# Designing a nanobody against a Dabb family protein

The target is a Dabb family protein from Kiritimatiellota, possibly a single domain of it, and the binder is a 120-residue nanobody.

Target sequence: MIKHIVIWTMKEEATLEQKTEMKNRLEALDGKVSELRKIEVGIDDDSGTISLTSEFDSIDDLNAYQEHPDHQAVVGLVRTLVCSRIACDYTA

Starting nanobody: QVKLQQSGGGLVQPGGSLRLSCAASESSLDIIYMGWYRQAPGNQRELVATISESGIIYYADSVKGRFTISRDNAKNTVYLQMNNLEPGDTAVYYCNLEAKVSRRGEHFYWGQGTQVTVSS

The predicted pose of the binder on its target:
């Protein structure tokens, strides 16, 4: 099992409404992208930093998820709201 | 500091074509994604097209079949060929880069924007 963890630093002007839309759009990929086994997106109550936790059966499935058109559409929104991104992928 | 140099754009009649380009000033960047966005007045900036380092391409539904994104890795440059332009394509177009700038992190860079106006 592959865990895919992402943390984004948000733009100063990103509103709670925009952050909530980002969270909802990311979590809505559950059930649309068959390779995606589990997804949860959190908004840090203090800093507003956004984190994603996700699970995949294999690296190939993670790659298929990242290339999926529905994911690419959501990432299009994400790029307008964020300053930076860090990811951690590991086998569990 | 990374700067993006955009060129192209302008006024064109419906059915016309334009080619946009965007070059990064920094040659040492590990560029993961390059893309084009657009923004009409009063609207949010929206994705038009992206191209990954490995050549995976995405287009918004509204531009499929009319626009072509490409990249020149040697020049750190992304292009957008826009054919059969419609009045609804009128917007400021922004290029975007997602690049590694440290061992563990990725940053996002935006061009200054260029106006595309489709009008008879």
């Amino acid at each position: 099992m592959i865990k895919h963890i992402v943390i984004w630093t948000m733009k100063e002007e990103a509103t709670l409404e925009q952050k909530t839309e980002m969270k909802n759009r990311l979590e809505a990929l559950d059930g649309k992208v068959s390779e995606l086994r589990k997804i949860e997106v959190g908004i840090d109550d203090d800093s507003g930093t956004i984190s994603l936790t996700s699970e995949f059966d294999s690296i190939d499935d993670l790659n298929a998820y990242q290339e999926h058109p529905d994911h690419q559409a959501v990432v299009g929104l994400v790029r307008t709201l964020v300053c930076s991104r860090i990811a951690c992928d590991y086998t569990a | 500091q990374v700067k993006l140099q955009q060129s192209g754009g302008g006024l064109v009649q419906p059915g016309g074509s334009l080619r946009l380009s965007c070059a990064a000033s920094e040659s040492s960047l590990d560029i993961i994604y390059m893309g084009w966005y657009r923004q009409a007045p009063g609207n949010q900036r929206e994705l038009v097209a992206t191209i990954s380092e490995s050549g995976i391409i995405y287009y918004a539904d509204s531009v499929k079949g009319r626009f072509t994104i490409s990249r020149d890795n040697a020049k750190n440059t992304v292009y957008l060929q826009m054919n059969n332009l419609e009045p609804g394509d009128t917007a400021v177009y922004y290029c975007n880069l997602e690049a590694k700038v440290s061992r563990r992190g990725e940053h996002f860079y935006w061009g200054q924007g260029t106006q595309v106006t489709v009008s008879s």

The site spans a helical surface of the target, including E67, P69, Q72, A73, G76, R79 and T80, and a strand from C83 to A87. The nanobody's CDR1, CDR2 and framework face the helical part, while CDR3 reaches R79 and runs along the strand. Numbering is sequential along each chain, with no antibody scheme applied.

All structures and binding effects here are computed, and experiments would be needed to confirm them. Each candidate adds mutations to the baseline, the best nanobody so far.

## 1. Positions 56, 104 and 107

Under I56V/R104T/H107K, predicted binding is better. In CDR2, V56 rests against target E67 as isoleucine did. In CDR3, R104 only grazed target R85 and I86, whereas T104 forms a backbone hydrogen bond with target A87. K107 loosens the contact with target S84, and framework W110 gains one with target R79. Removing a positive charge near target R85 may help, although no mutation is isolated. All three enter the baseline.

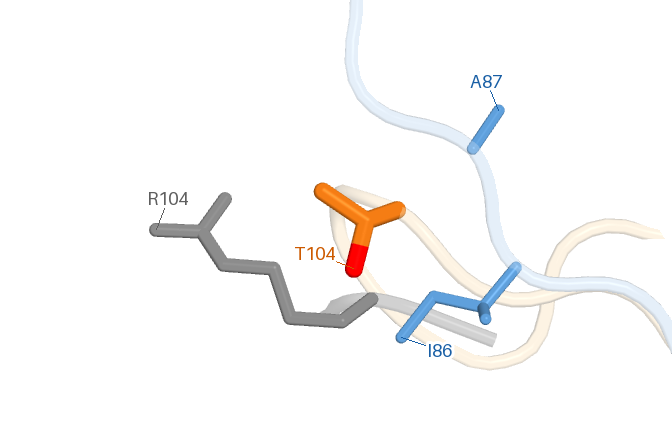
R104T is shown with target I86 and A87, with the old side chain gray, the new one orange and target residues blue. These views use one predicted model apiece and draw its polar contacts as dashes; a bond that most other predictions lack is treated as absent in the text.

## 2. Positions 50, 56 and 58

Here T50V/V56L/Y58D sharply lowers predicted binding, and the complex cannot be modelled reliably. In the baseline, T50 hydrogen-bonds to target Q72, V56 meets target E67, and Y58 lies across target P69, Q72 and A73. Valine lacks threonine's hydroxyl, and aspartate replaces a broad ring with a small charged group. Either could undermine CDR2's hold, and the baseline stays.

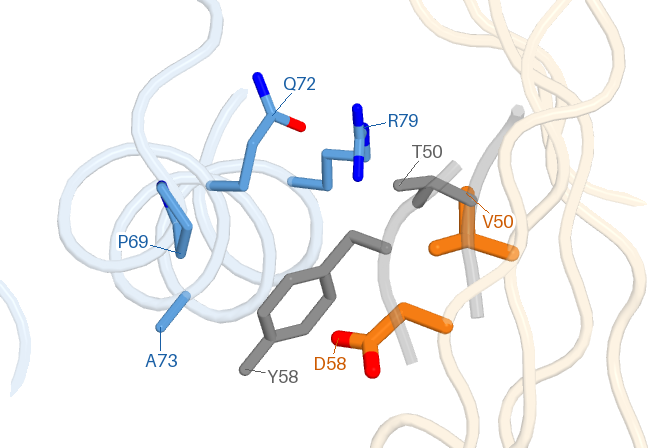
Y58D and T50V are shown with target P69, Q72, A73 and R79.

## 3. Position 52

Under S52A, predicted affinity holds steady. Neither serine nor alanine at this CDR2 position makes lasting contact with the target, so the hydroxyl appears dispensable. The baseline keeps S52.

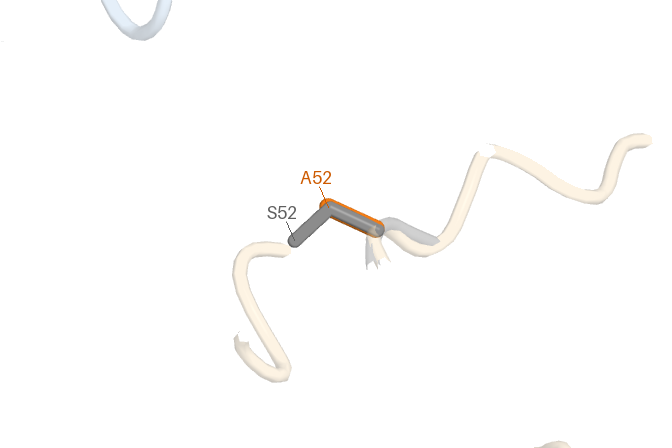
S52A is shown, with no target residue near enough to draw.

## 4. Positions 33 and 96

Y33W/N96M is predicted to make the nanobody bind better. In CDR1, W33 retains tyrosine's contact with target R79 and also reaches target Q72. In CDR3, M96 packs against R79, which asparagine only brushed. Arginine's hydrocarbon stem and flat charged head both offer surface to nonpolar groups, so closer enclosure plausibly explains the gain. Both mutations join the baseline.

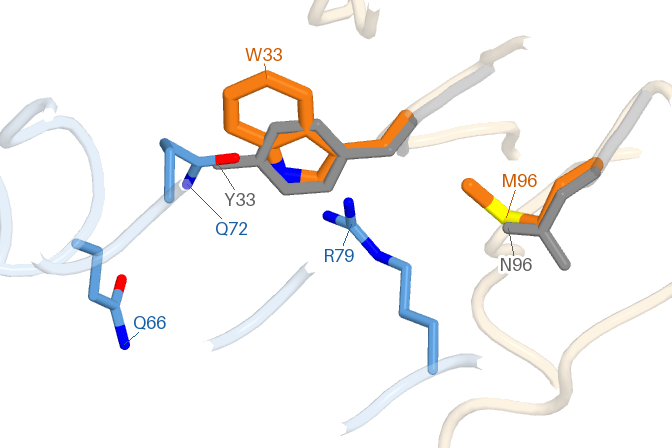
Y33W and N96M are shown with target Q66, Q72 and R79.

## 5. Positions 96, 104 and 107

Under M96N/T104R/K107H, modelled binding is worse. These reversions leave N96 at the edge of target R79 and remove position 104's backbone bond to target A87, while H107 regains contact with target S84. The retained W33 and V56 do not compensate, suggesting that at least one of the reverted positions matters. The baseline is unchanged.

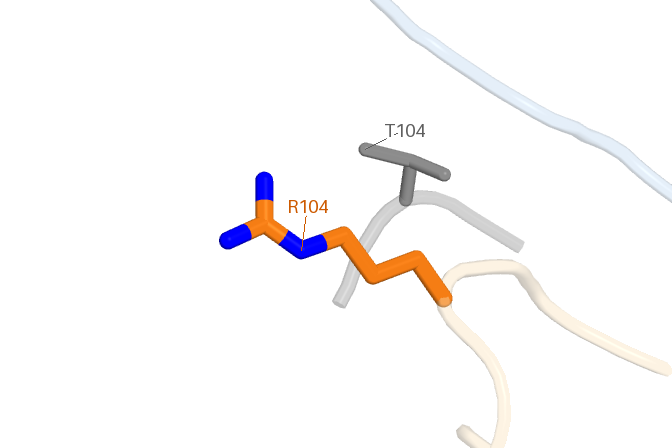
T104R is shown with the old binder laid onto the new pose and no target residue near enough to draw.

## 6. Positions 58 and 105

Here Y58N/G105W lowers predicted binding. N58 keeps target Q72 but loses P69 and A73. In CDR3, W105 covers target S84, R85 and I86, where glycine offered little, and T104 exchanges its bond to target A87 for contact with I86. The added strand contact may fail to offset the missing ring at 58, or tryptophan may itself fit poorly. Neither mutation is kept.

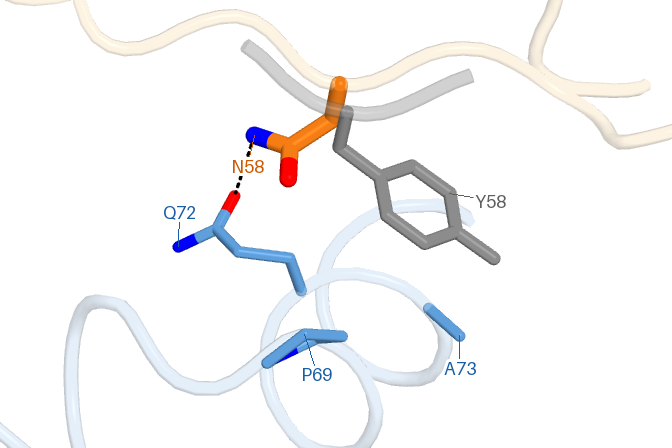
Y58N is shown with target P69, Q72 and A73.

## 7. Position 106

Under E106S, expected affinity holds steady. This CDR3 residue loses its salt bridge and packing with target R85, and W110 loses contact with target R79. The backbone hydrogen bond to R85 survives. The salt bridge therefore seems to add little, as is common when water competes for charged groups. E106 stays in the baseline.

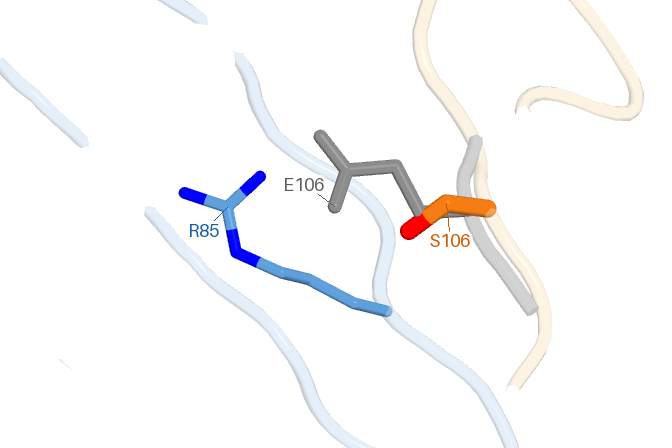
E106S is shown with target R85.

## 8. Positions 33, 58 and 108

W33Y/Y58E/F108Y is predicted to make the nanobody bind far worse, with no dependable model of the complex. The mutations affect W33 against target Q72 and R79, Y58 against the helical surface, and CDR3's F108 against target R79 and V82 through R85. Two of them preserve an aromatic ring, so suspicion falls on E58, whose charge could suit the nonpolar target P69 and A73 poorly. The baseline stands.

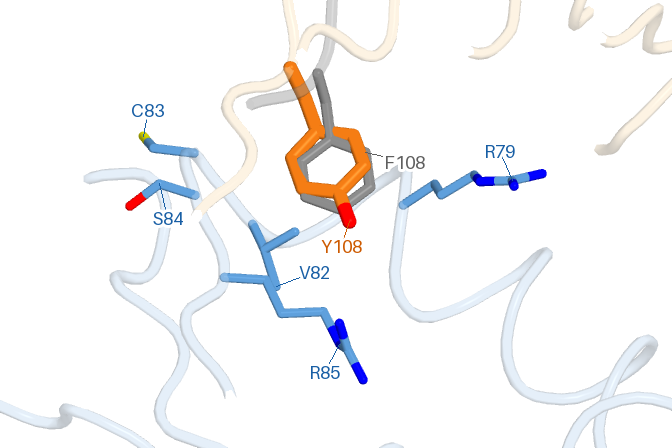
F108Y is shown with target R79, V82, C83, S84 and R85.

## 9. Positions 33 and 98

Under W33D/E98Y, computed binding is far worse. D33 forms a salt bridge with target R79 but loses target Q72. In CDR3, Y98 gives up glutamate's bridge to R79, instead packing against both target arginines and hydrogen-bonding to R85. M96 and W110 lose R79, and T104 loses its bond to target A87. Relocating the acid apparently disturbs the surrounding packing, and the pair is discarded.

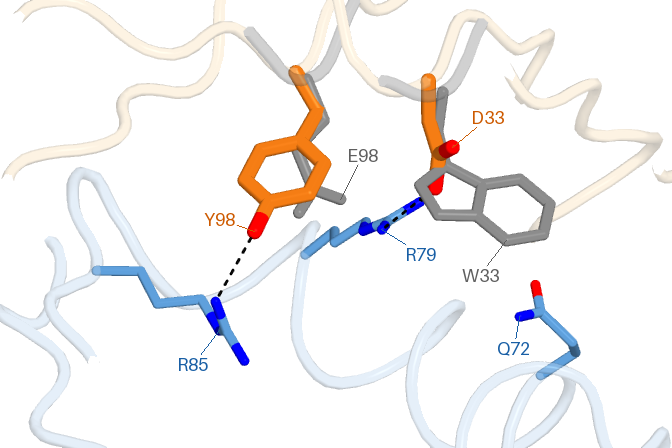
E98Y and W33D are shown with target Q72, R79 and R85.

## 10. Positions 58, 105 and 108

Here Y58M/G105T/F108Y lowers modelled binding. M58 reaches target Q72 and A73 but misses P69. T105 adds contact with target I86, and Y108 preserves phenylalanine's contacts. A flexible chain may substitute poorly for the flat ring at 58, though the effects cannot be separated. The baseline remains.

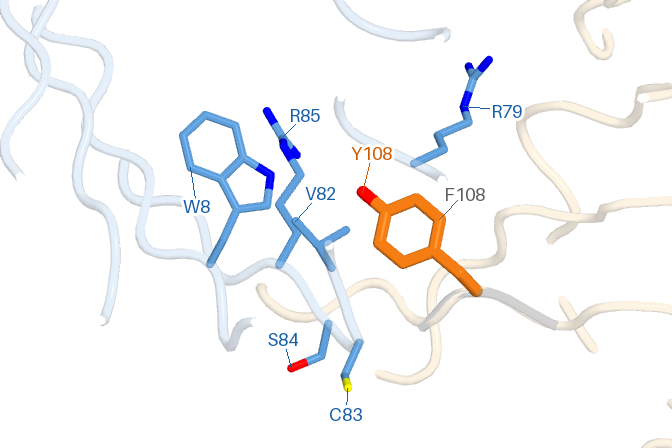
F108Y is shown with target W8, R79, V82, C83, S84 and R85.

## 11. Positions 104, 107 and 108

Under T104L/K107S/F108Y, predicted affinity holds steady. L104 keeps the backbone bond to target A87, S107 skims target C83 and S84 as lysine did, and Y108 meets the same residues as phenylalanine. E106 loses some packing with target R85. Since F108Y is tolerated here, it is an unlikely sole cause of the losses in candidates 8 and 10. Nothing is carried forward.

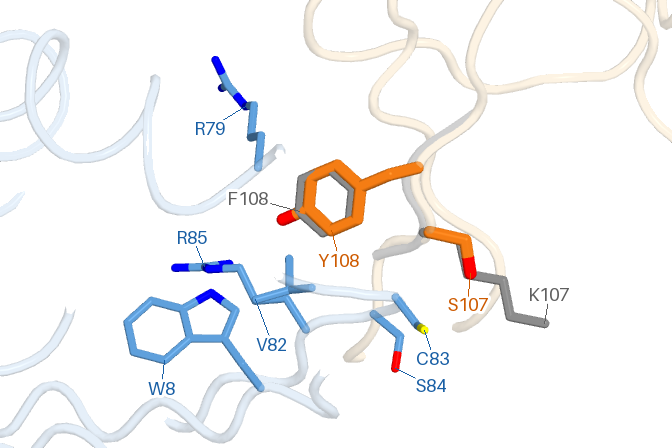
F108Y and K107S are shown with target W8, R79, V82, C83, S84 and R85.

## 12. Positions 56, 58 and 107

V56S/Y58V/K107Y is expected to make the nanobody bind far worse. S56 scarcely reaches target E67, V58 retains only target Q72, and framework L47 loses target G76. Y107 settles against target S84. Shrinking two neighboring CDR2 side chains probably leaves the helical surface poorly covered. The baseline is retained.

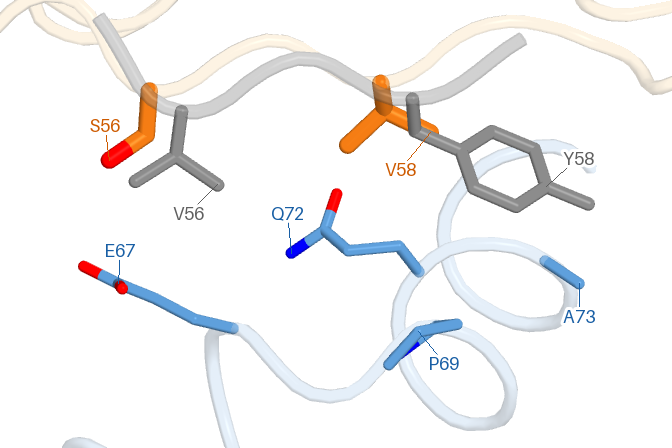
Y58V and V56S are shown with target E67, P69, Q72 and A73.

## 13. Positions 56 and 104

Under V56Y/T104S, predicted binding is essentially unaffected. Y56 keeps contact with target E67, hydrogen-bonds to its backbone and extends to target Q72. S104 preserves the bond to target A87, while E106 loses packing with target R85. The contacts do not clearly explain why tyrosine's additions bring no gain. The baseline keeps V56 and T104.

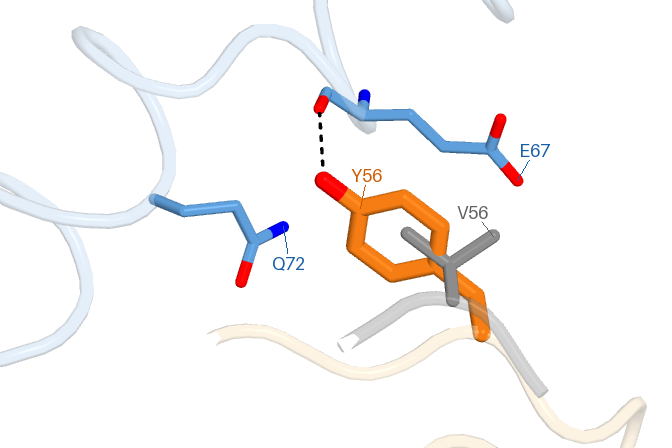
V56Y is shown with target E67 and Q72.

## 14. Positions 58 and 104

Here Y58H/T104I keeps computed binding steady. I104 maintains the backbone bond to target A87, and W110 loses target R79. H58 contacts target Q72 and A73 but not P69, just as methionine did in candidate 10. That similarity suggests that a flat aromatic ring matters more than reaching P69, although the accompanying mutations differ. The baseline does not change.

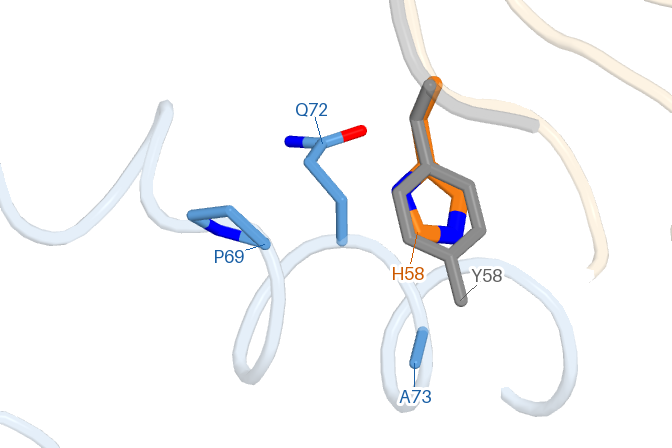
Y58H is shown with target P69, Q72 and A73.

## 15. Position 105

Under G105L, predicted affinity goes up. Leucine packs against target I86, which glycine hardly touched, and burying these nonpolar surfaces probably supplies the gain. T104 loses its bond to target A87, so that bond appears expendable. Tryptophan and threonine also reached I86, but replacements of Y58 may have masked any benefit. L105 enters the baseline.

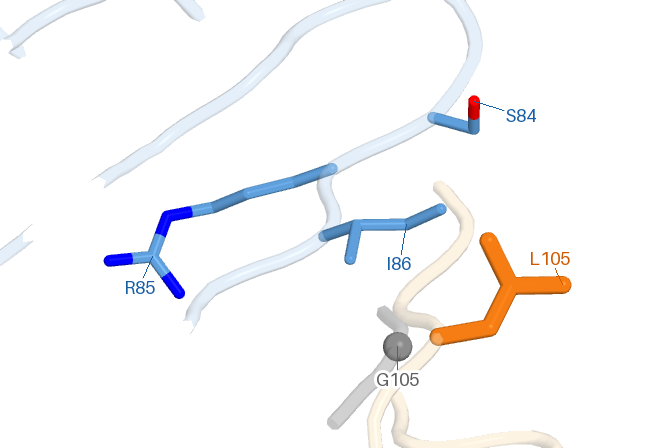
G105L is shown with target S84, R85 and I86.

## 16. Positions 33 and 56

W33Y/V56I is predicted to make the nanobody bind no differently. Y33 trades tryptophan's packing against target Q72 and R79 for a hydrogen bond to Q72, while framework Y37 gains contact with R79. I56 meets target E67 as valine did. Because these reversions cost little, the gain in candidate 4 more likely comes from M96. The baseline keeps W33 and V56.

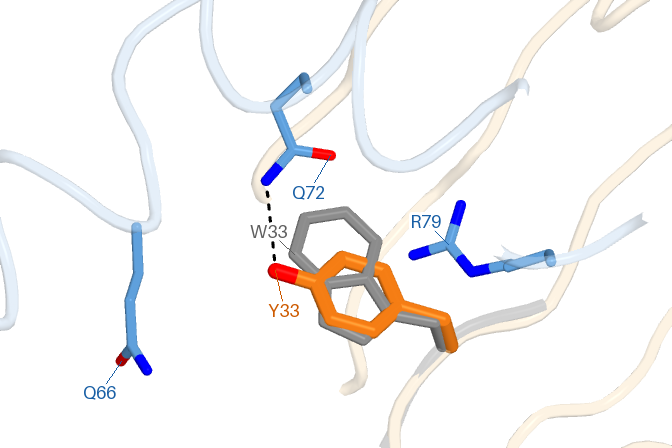
W33Y is shown with target Q66, Q72 and R79.

## 17. Positions 53, 96 and 106

Under E53D/M96N/E106S, modelled binding is worse. CDR2 position 53 has no lasting target contact either way, and S106 keeps only its backbone bond to target R85. N96 largely withdraws from target R79, and E98 loses its salt bridge there. Regained backbone bonds, from T104 to target A87 and F108 to target C83, do not compensate. E106S was neutral alone, making M96N the likeliest cause. The baseline stays.

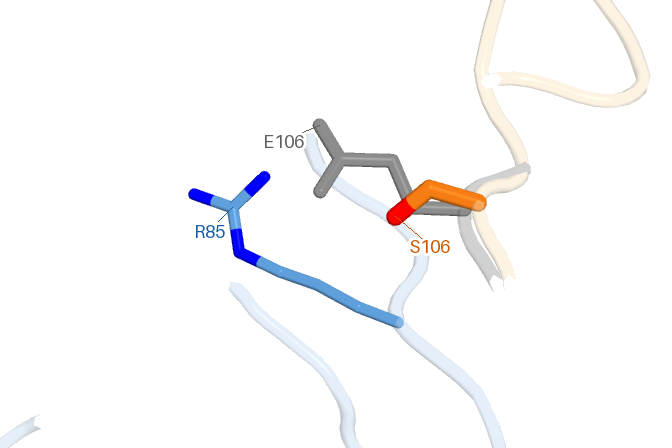
E106S is shown with target R85.

## The resulting design

The best design is candidate 15, carrying Y33W/I56V/N96M/R104T/G105L/H107K. It is predicted to bind far better than the starting nanobody, and its interface is modelled with confidence.

Final nanobody: QVKLQQSGGGLVQPGGSLRLSCAASESSLDIIWMGWYRQAPGNQRELVATISESGVIYYADSVKGRFTISRDNAKNTVYLQMNNLEPGDTAVYYCMLEAKVSRTLEKFYWGQGTQVTVSS

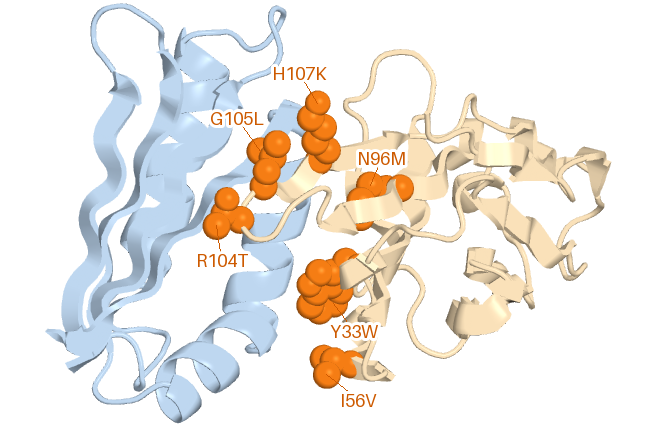
The final complex is shown with the target pale blue, the nanobody pale orange and side chains that differ from the start as orange spheres.

## What the predictions favor

Around target R79, the predictions favor nonpolar enclosure with an acid alongside: methionine at nanobody position 96, tryptophan or tyrosine at 33, phenylalanine or tyrosine at 108, and glutamate at 98. Framework Y37, L47 and W110 complete the contacts around target G76 to T80, though their alternatives are untested.

The helical surface near target Q72 and A73 appears to want an aromatic ring at nanobody position 58, either tyrosine or histidine. Beside it, position 56 accepts valine, isoleucine or tyrosine.

Along the target strand, leucine at nanobody position 105 against I86 is the only predicted gain isolated to one mutation. Position 106 pairs with the strand through its backbone and need not be acidic, while 104 and 107 tolerate several side chains.

The predictions argue against nonaromatic residues at 58, especially acids, against asparagine at 96, and against moving the acid from 98 to 33. These warnings all come from combined mutations. Overall, the modelled interface seems to reward snug packing more than additional hydrogen bonds or salt bridges.